# Editing a minibinder against a DUF177 domain

The target is a DUF177 domain-containing protein from Clostridium.

Target sequence: MIVNLSEITKCKNFKKEVHMCYERSPIYFDGDKIQFSKPINADGTISLIDKIVEVKLKVSTELILPCSRCLELFNYPLEFEVNEKLSTVDAEDDEISVIEGDNINVTEILENSIIMTLPTKILCKEDCKGLCQQCGANLNDTSCTCNNYDVDIRFSNLKDLFFTE

Starting binder: RRRYLVRVYLERDGDEVESPQRRARDGRRFRARFRSRDGEVLVDVRIEGDRVIVESSDPELDVHVRVLRQ

Modelled complex:
Amino acid sequence: MIVNLSEITKCKNFKKEVHMCYERSPIYFDGDKIQFSKPINADGTISLIDKIVEVKLKVSTELILPCSRCLELFNYPLEFEVNEKLSTVDAEDDEISVIEGDNINVTEILENSIIMTLPTKILCKEDCKGLCQQCGANLNDTSCTCNNYDVDIRFSNLKDLFFTE
Amino acid sequence: RRRYLVRVYLERDGDEVESPQRRARDGRRFRARFRSRDGEVLVDVRIEGDRVIVESSDPELDVHVRVLRQ
Repeated sequence: MIVNLSEITKCKNFKKEVHMCYERSPIYFDGDKIQFSKPINADGTISLIDKIVEVKLKVSTELILPCSRCLELFNYPLEFEVNEKLSTVDAEDDEISVIEGDNINVTEILENSIIMTLPTKILCKEDCKGLCQQCGANLNDTSCTCNNYDVDIRFSNLKDLFFTE
Repeated sequence: RRRYLVRVYLERDGDEVESPQRRARDGRRFRARFRSRDGEVLVDVRIEGDRVIVESSDPELDVHVRVLRQ
């Protein structure tokens, strides 16, 4: 879905509803394959406020991903919100993107947001035991007699941190 | 390729906290700030082509930077 910038900027208070539902072939990112087991659904708005285009979308889909610990493919339900701001004019703030060219590619914004919203480690289940490092057994399904040193899991206050700017 | 989508993650022992997605330009530094009741963690990031240069105020935390090149 592509929205022409000139149509946006002609209206003082431009606002458009977005309703997208489409099937997607796999996305390849950083050596990984991201497969979709369900269509991508996105609903929301594109609006212009004070020379800033806001793209707000509620996104839902389902991915097929390998577990980061046991490597088994599993279905990963994904629901999140996109809130993207793009400047129609040059801005001193490097954190705000300036729209280049004549169009806004909403599909690209949406698909990039899917890639970027994933955590760094994706587990098939919260308590996944992973693979034995010596024999490769899936420790969720079996146990083995290999002598493995588990990493000492120390509880930390990392969950007390939050991004501010 | 002169522009990137970037997200900064702090990781420790299976926990993580992340910044929002943002855009970055080649060669320009930006800062992600994470706060708690006991202080803050600052992460400075600069992307030059295939290189990602990261400086963190807390060497005890692992920093991961996800970069999507456009």

All structures and binding effects here are model predictions, and experiments might show something different.

## The binder's first hairpin and its surroundings

The first variant carries p.Tyr9Phe. In the starting design, which is the incumbent, Tyr9 on binder strand 1 hydrogen bonds to the backbone of target Met116 and Leu118 and rests against Thr120. Predicted affinity after the edit stands about level with the incumbent's, so the edit is not kept. Phe9 still meets target Thr120 but has no hydroxyl for hydrogen bonding. Those bonds apparently add little, perhaps because they barely repay the cost of shedding water.

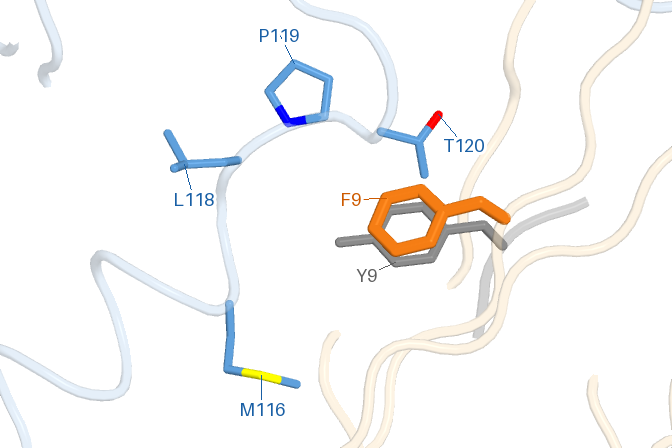
The p.Tyr9Phe site, with the old side chain gray, the new one orange, and target Met116, Leu118, Pro119 and Thr120 blue. These views use one predicted model apiece and draw its polar contacts as dashes; some don't hold up in repeat predictions, and the text doesn't count them.

Next, p.Asp13Gln changes a binder loop residue that only grazes target Ile153 and Arg154. On evaluation, this variant is predicted to bind more weakly than the incumbent and is dropped. Gln13 cannot be placed reliably. Aspartate may offer a longer-range attraction to the target arginine that a neutral amide lacks.

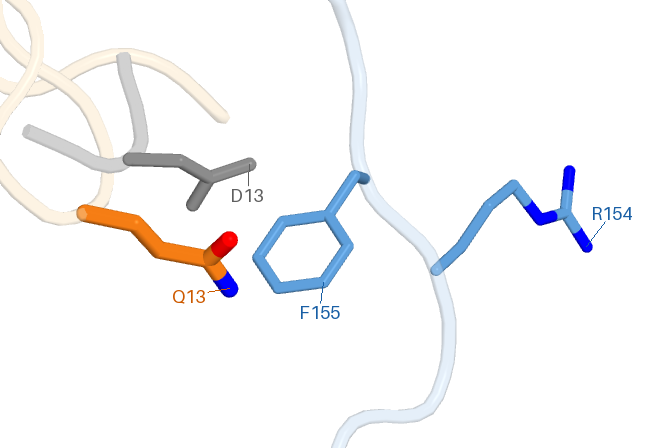
The p.Asp13Gln site beside target Arg154 and Phe155.

In p.Val17Ile + p.Arg22Lys + p.Leu61Tyr, the original valine on strand 2 touches target Leu158 and Leu161, the arginine on strand 3 forms a salt bridge with target Glu95, and the loop leucine meets target Leu158. What these edits produce is essentially unaltered predicted binding, and the incumbent stays. The new geometry is uncertain, but keeping the positive charge and largely hydrophobic side chains may explain the tolerance.

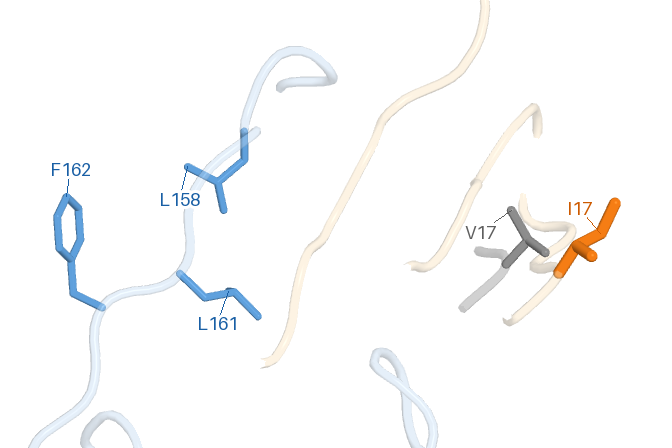
The p.Val17Ile site with target Leu158, Leu161 and Phe162.

Back on strand 1, p.Arg3Asn replaces an arginine in marginal contact with target Val98 and Glu100. Computed affinity falls below the incumbent's, so the arginine remains. No dependable pose emerges, though a short, neutral side chain would plausibly lose attraction to this acidic part of the target.

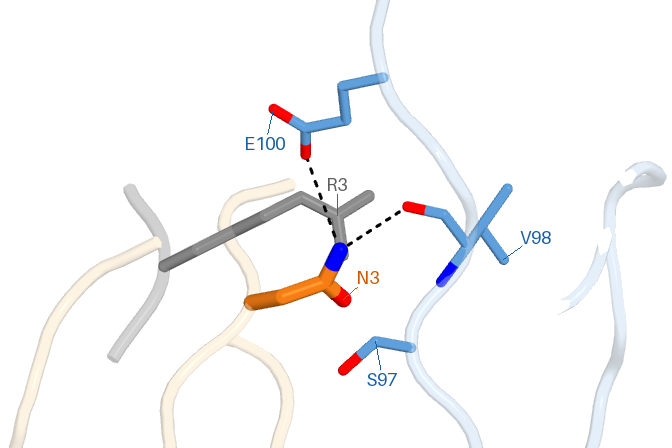
The p.Arg3Asn site near target Ser97, Val98 and Glu100.

## Around target Met116 and Phe163

The variant p.Glu18Met + p.Arg66Tyr + p.Gln70Arg alters both central and peripheral positions. Binder Glu18 and Gln70 merely brush target Phe163 and Asn112, respectively. Binder Arg66, on strand 7, lies against target Phe29, Met116 and Leu118 and hydrogen bonds to the backbone of Ile115, Leu118 and Pro119. Once evaluated, this binder is expected to bind more weakly than the incumbent and is set aside. Its pose is unresolved. Tyrosine cannot reproduce arginine's fan of hydrogen bond donors, which is a likely cost, although the other edits may contribute.

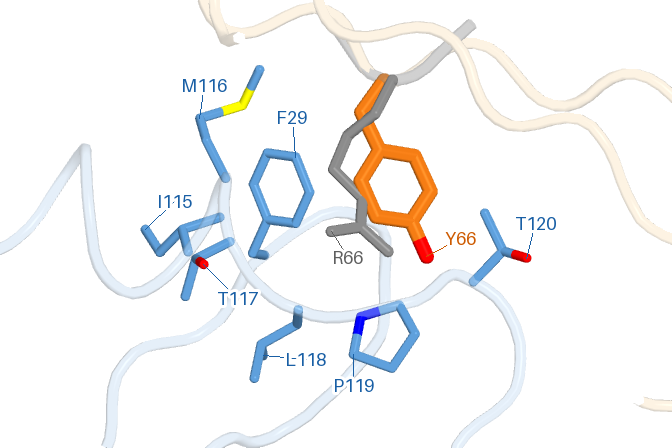
The p.Arg66Tyr site with target Phe29 and the stretch from Ile115 to Thr120.

Further along strand 7, p.Leu68Phe replaces a leucine nestled against target Phe29, Asn112 and Ile115. The edit yields weaker predicted binding, and the incumbent holds. The ring's position is uncertain, but it may be too bulky for a site that accommodates a branched aliphatic side chain.

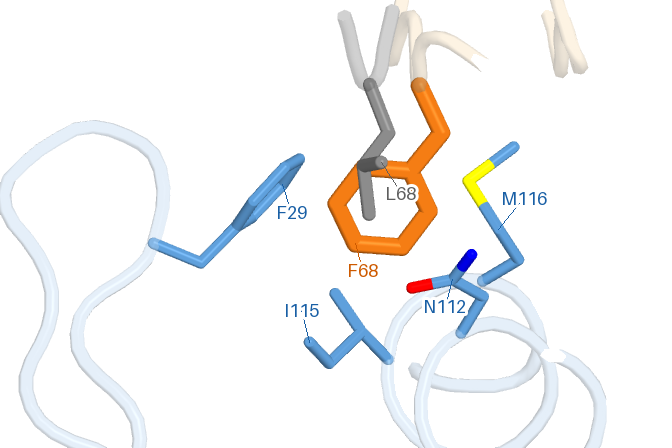
The p.Leu68Phe site among target Phe29, Asn112, Ile115 and Met116.

Next comes p.Pro20Thr + p.Arg23Met + p.Phe34Lys. Binder Pro20, in a loop, touches target Phe163. Binder Arg23, on strand 3, pairs with target Glu84 and hydrogen bonds to Ser97, while binder Phe34, on strand 4, contacts target Phe162 and Phe163. Modelled affinity after these edits stands below the incumbent's, and none is kept. Without a trustworthy structure, plausible causes include removing the salt bridge and putting a charge into an aromatic cluster.

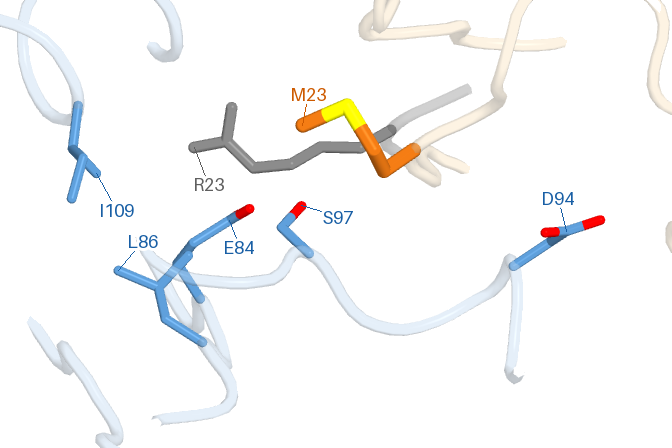
The p.Arg23Met site with target Glu84, Leu86, Asp94, Ser97 and Ile109.

With p.Tyr9Arg + p.Ala32Leu + p.Phe34Ile, the edits fall on the tyrosine beside target Met116, Leu118 and Thr120, and on strand 4 residues that both touch target Phe163. This variant is computed to bind less strongly than the incumbent and is discarded. Its contacts cannot be assigned with confidence. Reshaping the surface against the target's phenylalanines could spoil the fit, or the new charge at binder position 9 could be unwelcome.

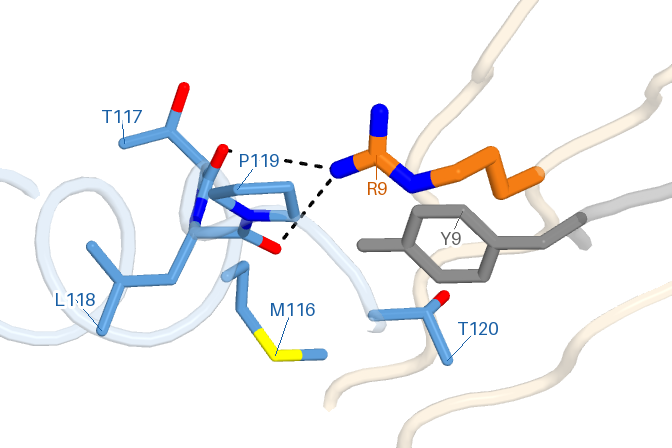
The p.Tyr9Arg site along target Met116 to Thr120.

The variant p.Arg7Lys + p.Arg23Lys + p.Leu68Ile spans several strands. Binder Arg7, on strand 1, hydrogen bonds to the backbone of target Met116. Binder Arg23 engages target Glu84 and Ser97, and binder Leu68 touches target Phe29, Asn112 and Ile115. What these edits produce is far tighter predicted binding, and the variant becomes the incumbent.

Lys7 and Ile68 retain their predecessors' contacts, and each adds packing against target Met116. Lys23 still engages target Glu84 and Ser97 and gains hydrogen bonds with Glu95. Elsewhere, binder Arg3 now reaches target Asp90 and the backbone of Asp94 and Ile96, although binder Arg22 loses its salt bridge. Keeping each side chain's character while adjusting its shape seems to improve the fit, but no single edit can take the credit.

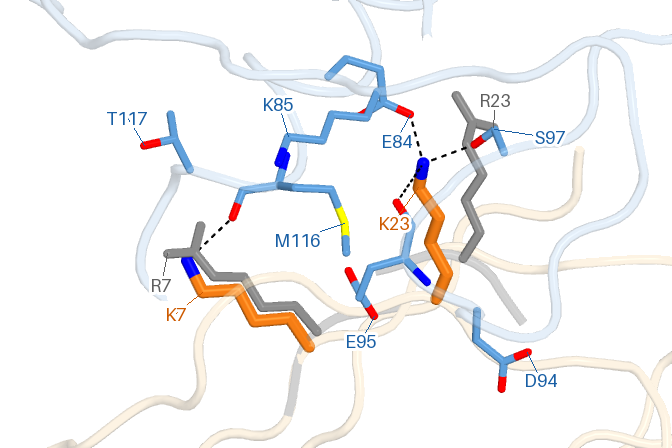
The p.Arg23Lys and p.Arg7Lys sites with target residues including Glu84, Glu95, Ser97 and Met116.

## The binder's 19–21 loop and nearby strands

In p.Gln21Glu + p.Arg22Gln + p.Ala32Glu, the original residues lean on target Met116, Glu95 and Phe163, respectively. Predicted affinity stands far below that of the incumbent, which is retained. No clear pose is available. The edits put carboxylates beside hydrophobic target residues and remove a positive charge beside an acidic loop, and any of these changes could be costly.

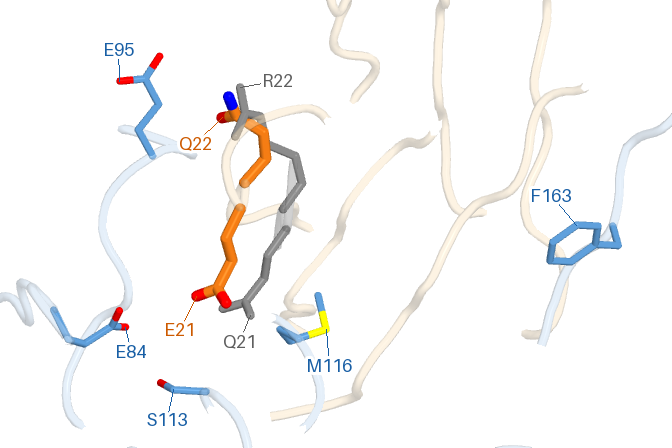
The p.Gln21Glu and p.Arg22Gln sites with target Glu84, Glu95, Ser113, Met116 and Phe163.

The next variant is p.Tyr9Phe + p.Gln21Val + p.His64Gln. In the incumbent, Tyr9 hydrogen bonds to the backbone of target Leu118 and touches Pro119 and Thr120. Binder Gln21 meets target Met116, and binder His64, on strand 7, meets target Thr120. On evaluation, this binder is predicted to bind much more strongly and takes over as the incumbent.

Phe9 and Gln64 sit against target Thr120, and Val21 against target Met116. Binder Arg22 gains salt bridges to target Asp94 and Glu95, while binder Arg3 and Lys23 give up some hydrogen bonds to that loop. Valine may be a better nonpolar partner for methionine. Since p.Tyr9Phe alone makes little difference in the starting design, the gain probably involves the other edits or the changed background.

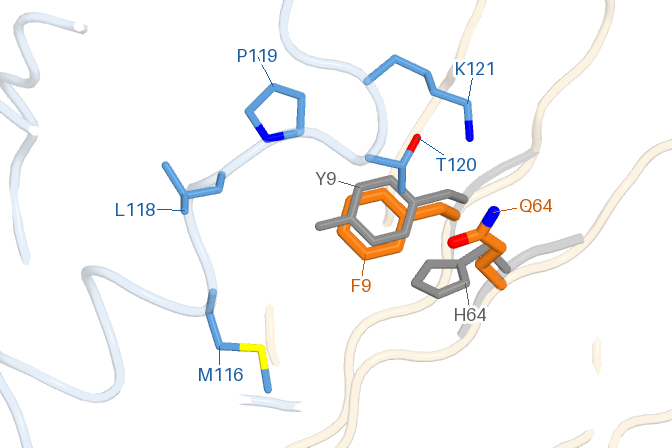
The p.Tyr9Phe and p.His64Gln sites beside target Met116 and Leu118 to Lys121.

The edit p.Pro20Glu replaces the loop proline lying against target Phe163. It produces much weaker modelled binding and is rejected. Glu20 makes no lasting contact with the target, and the binder shifts. Despite some new contacts, binder Arg3, Asp15 and Glu16 lose their interactions with target Asp90, Leu158 and Pro119, respectively. Proline probably both covers the aromatic ring and stiffens the loop, which would explain why the effects spread so far.

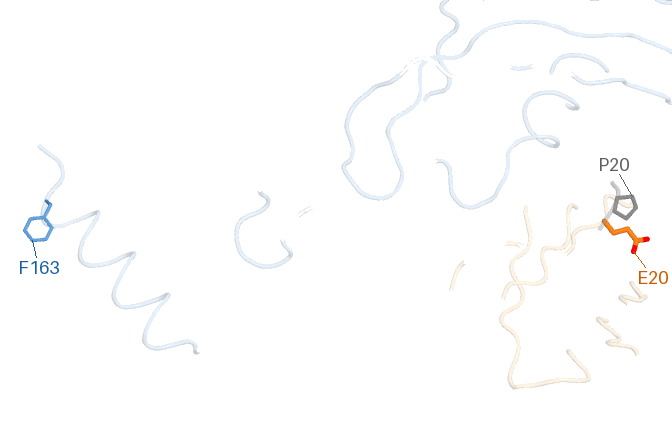
The p.Pro20Glu site next to target Phe163.

## Strands facing the target's loops and tail

In p.Val6Ile + p.Arg22Ser + p.Arg66Trp, the strand 1 valine scarcely reaches target Met116. Binder Arg22 pairs with target Asp94 and Glu95, and binder Arg66 hydrogen bonds to the target backbone at Ile115, Leu118 and Pro119. Expected affinity after these edits lies far below the incumbent's, so they are dropped. The structure is uncertain, but losing the arginines' polar interactions seems a likelier cause than the small change at position 6.

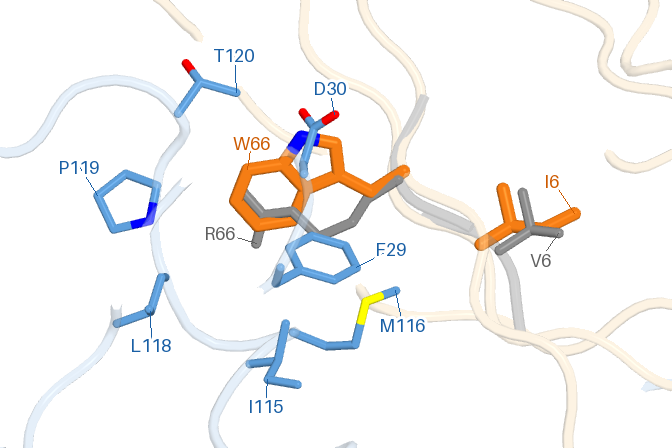
The p.Arg66Trp and p.Val6Ile sites with target residues including Phe29, Ile115, Met116 and Leu118.

On strand 1, p.Glu11Leu replaces a glutamate that touches and hydrogen bonds to target Thr120. This variant is predicted to bind more strongly than the incumbent and replaces it. Leu11 keeps the packing without the hydrogen bond, and binder Lys7 loses its packing against target Met116, so the contacts alone do not explain the gain. One possibility is that leucine costs less to bury than a glutamate that no longer has its original salt bridge to target Lys121.

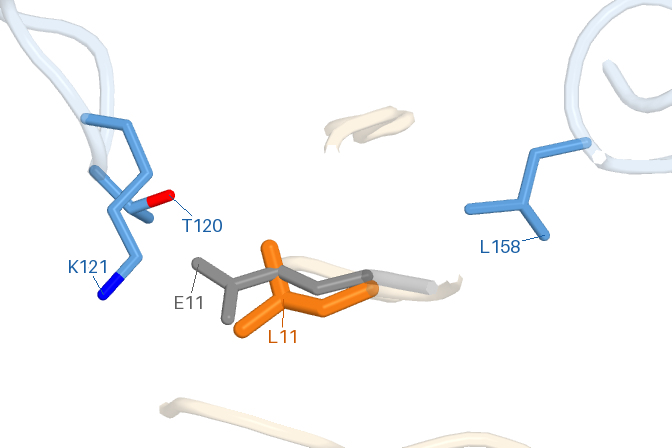
The p.Glu11Leu site with target Thr120, Lys121 and Leu158.

For p.Arg1Asn + p.Arg35Gln + p.Ile53Phe, binder Arg1 only skims target Glu100, and binder Ile53, on strand 6, has no persistent target contact. Binder Arg35, on strand 4, pairs backbone to backbone with target Phe162 and touches Thr164. What the edits produce is far weaker predicted binding, leaving the incumbent in place. With no reliable pose, the cause is unclear. Glutamine could keep the backbone pairing, so lost positive charge or a fold disturbed by the larger Phe53 may matter.

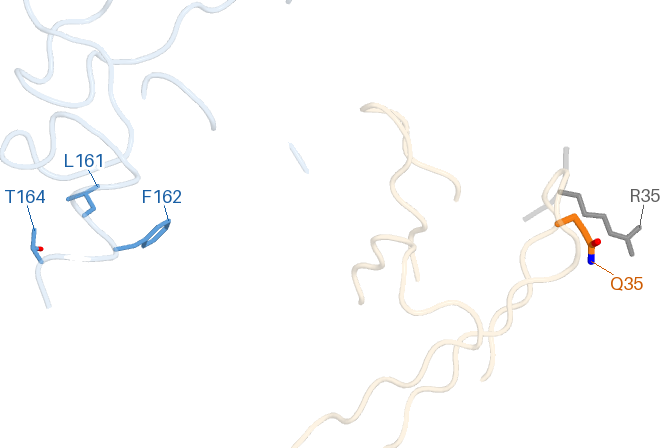
The p.Arg35Gln site alongside target Leu161, Phe162 and Thr164.

In p.Arg25Asn + p.Arg35Trp + p.Arg66Tyr, binder Arg25 on strand 3 starts out in a salt bridge with target Asp90. Binder Arg35 lies along target Phe162 and Thr164, and binder Arg66 holds the target backbone around Leu118. Computed affinity stands far below the incumbent's, and the variant is not kept. Its geometry is undetermined, but the result fits the earlier losses in variants with an aromatic residue at position 66. Removing the salt bridge may add to the cost.

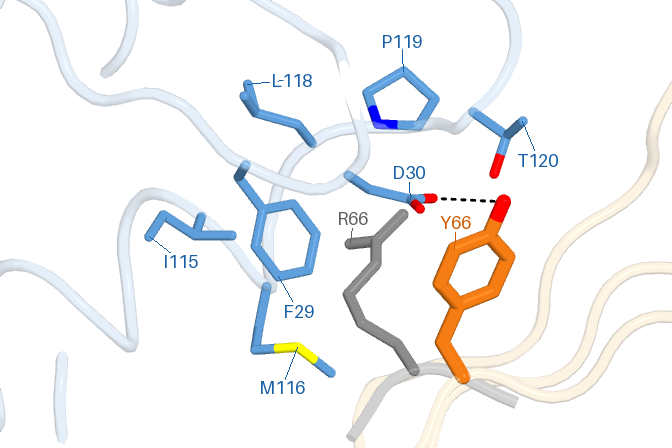
The p.Arg66Tyr site with target residues including Phe29, Asp30, Ile115, Leu118 and Pro119.

## The whole interface

The best design carries p.Arg7Lys + p.Tyr9Phe + p.Glu11Leu + p.Gln21Val + p.Arg23Lys + p.His64Gln + p.Leu68Ile. It is predicted to bind far more tightly than the starting design, through a confidently modelled interface.

Final binder: RRRYLVKVFLLRDGDEVESPVRKARDGRRFRARFRSRDGEVLVDVRIEGDRVIVESSDPELDVQVRVIRQ

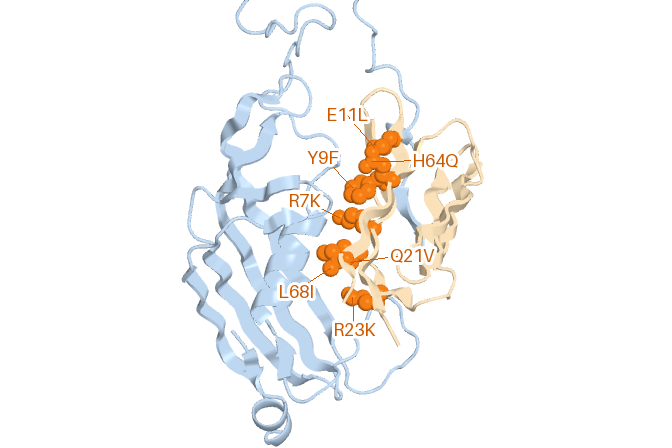
The final complex, with the target pale blue, the binder pale orange and side chains that differ from the start as orange spheres.

Against the target's acidic surface from Glu84 to Glu100, the predictions favor positive side chains, supplied by binder Arg3, Arg22, Lys23, Arg25 and Arg28. Around target Met116 and Thr120, they favor nonpolar packing from binder Phe9, Leu11, Val21 and Ile68, with Gln64 alongside and with Lys7 and Arg66 donating hydrogen bonds to the target backbone. Of the retained edits, only p.Glu11Leu shows a predicted benefit on its own. The target's tail pairs with the backbone of binder Arg33 and Arg35, and its Phe163 appears best served by the nonpolar surface of binder Pro20, Ala32 and Phe34.

The predictions argue against glutamate at binder position 20, phenylalanine at 68, and neutral amides in place of Arg3 or Asp13. Less directly, since the evidence comes from combined edits, they also disfavor aromatic residues at 66, charges at 32 or 34, and the removal of positive charge from strand 3.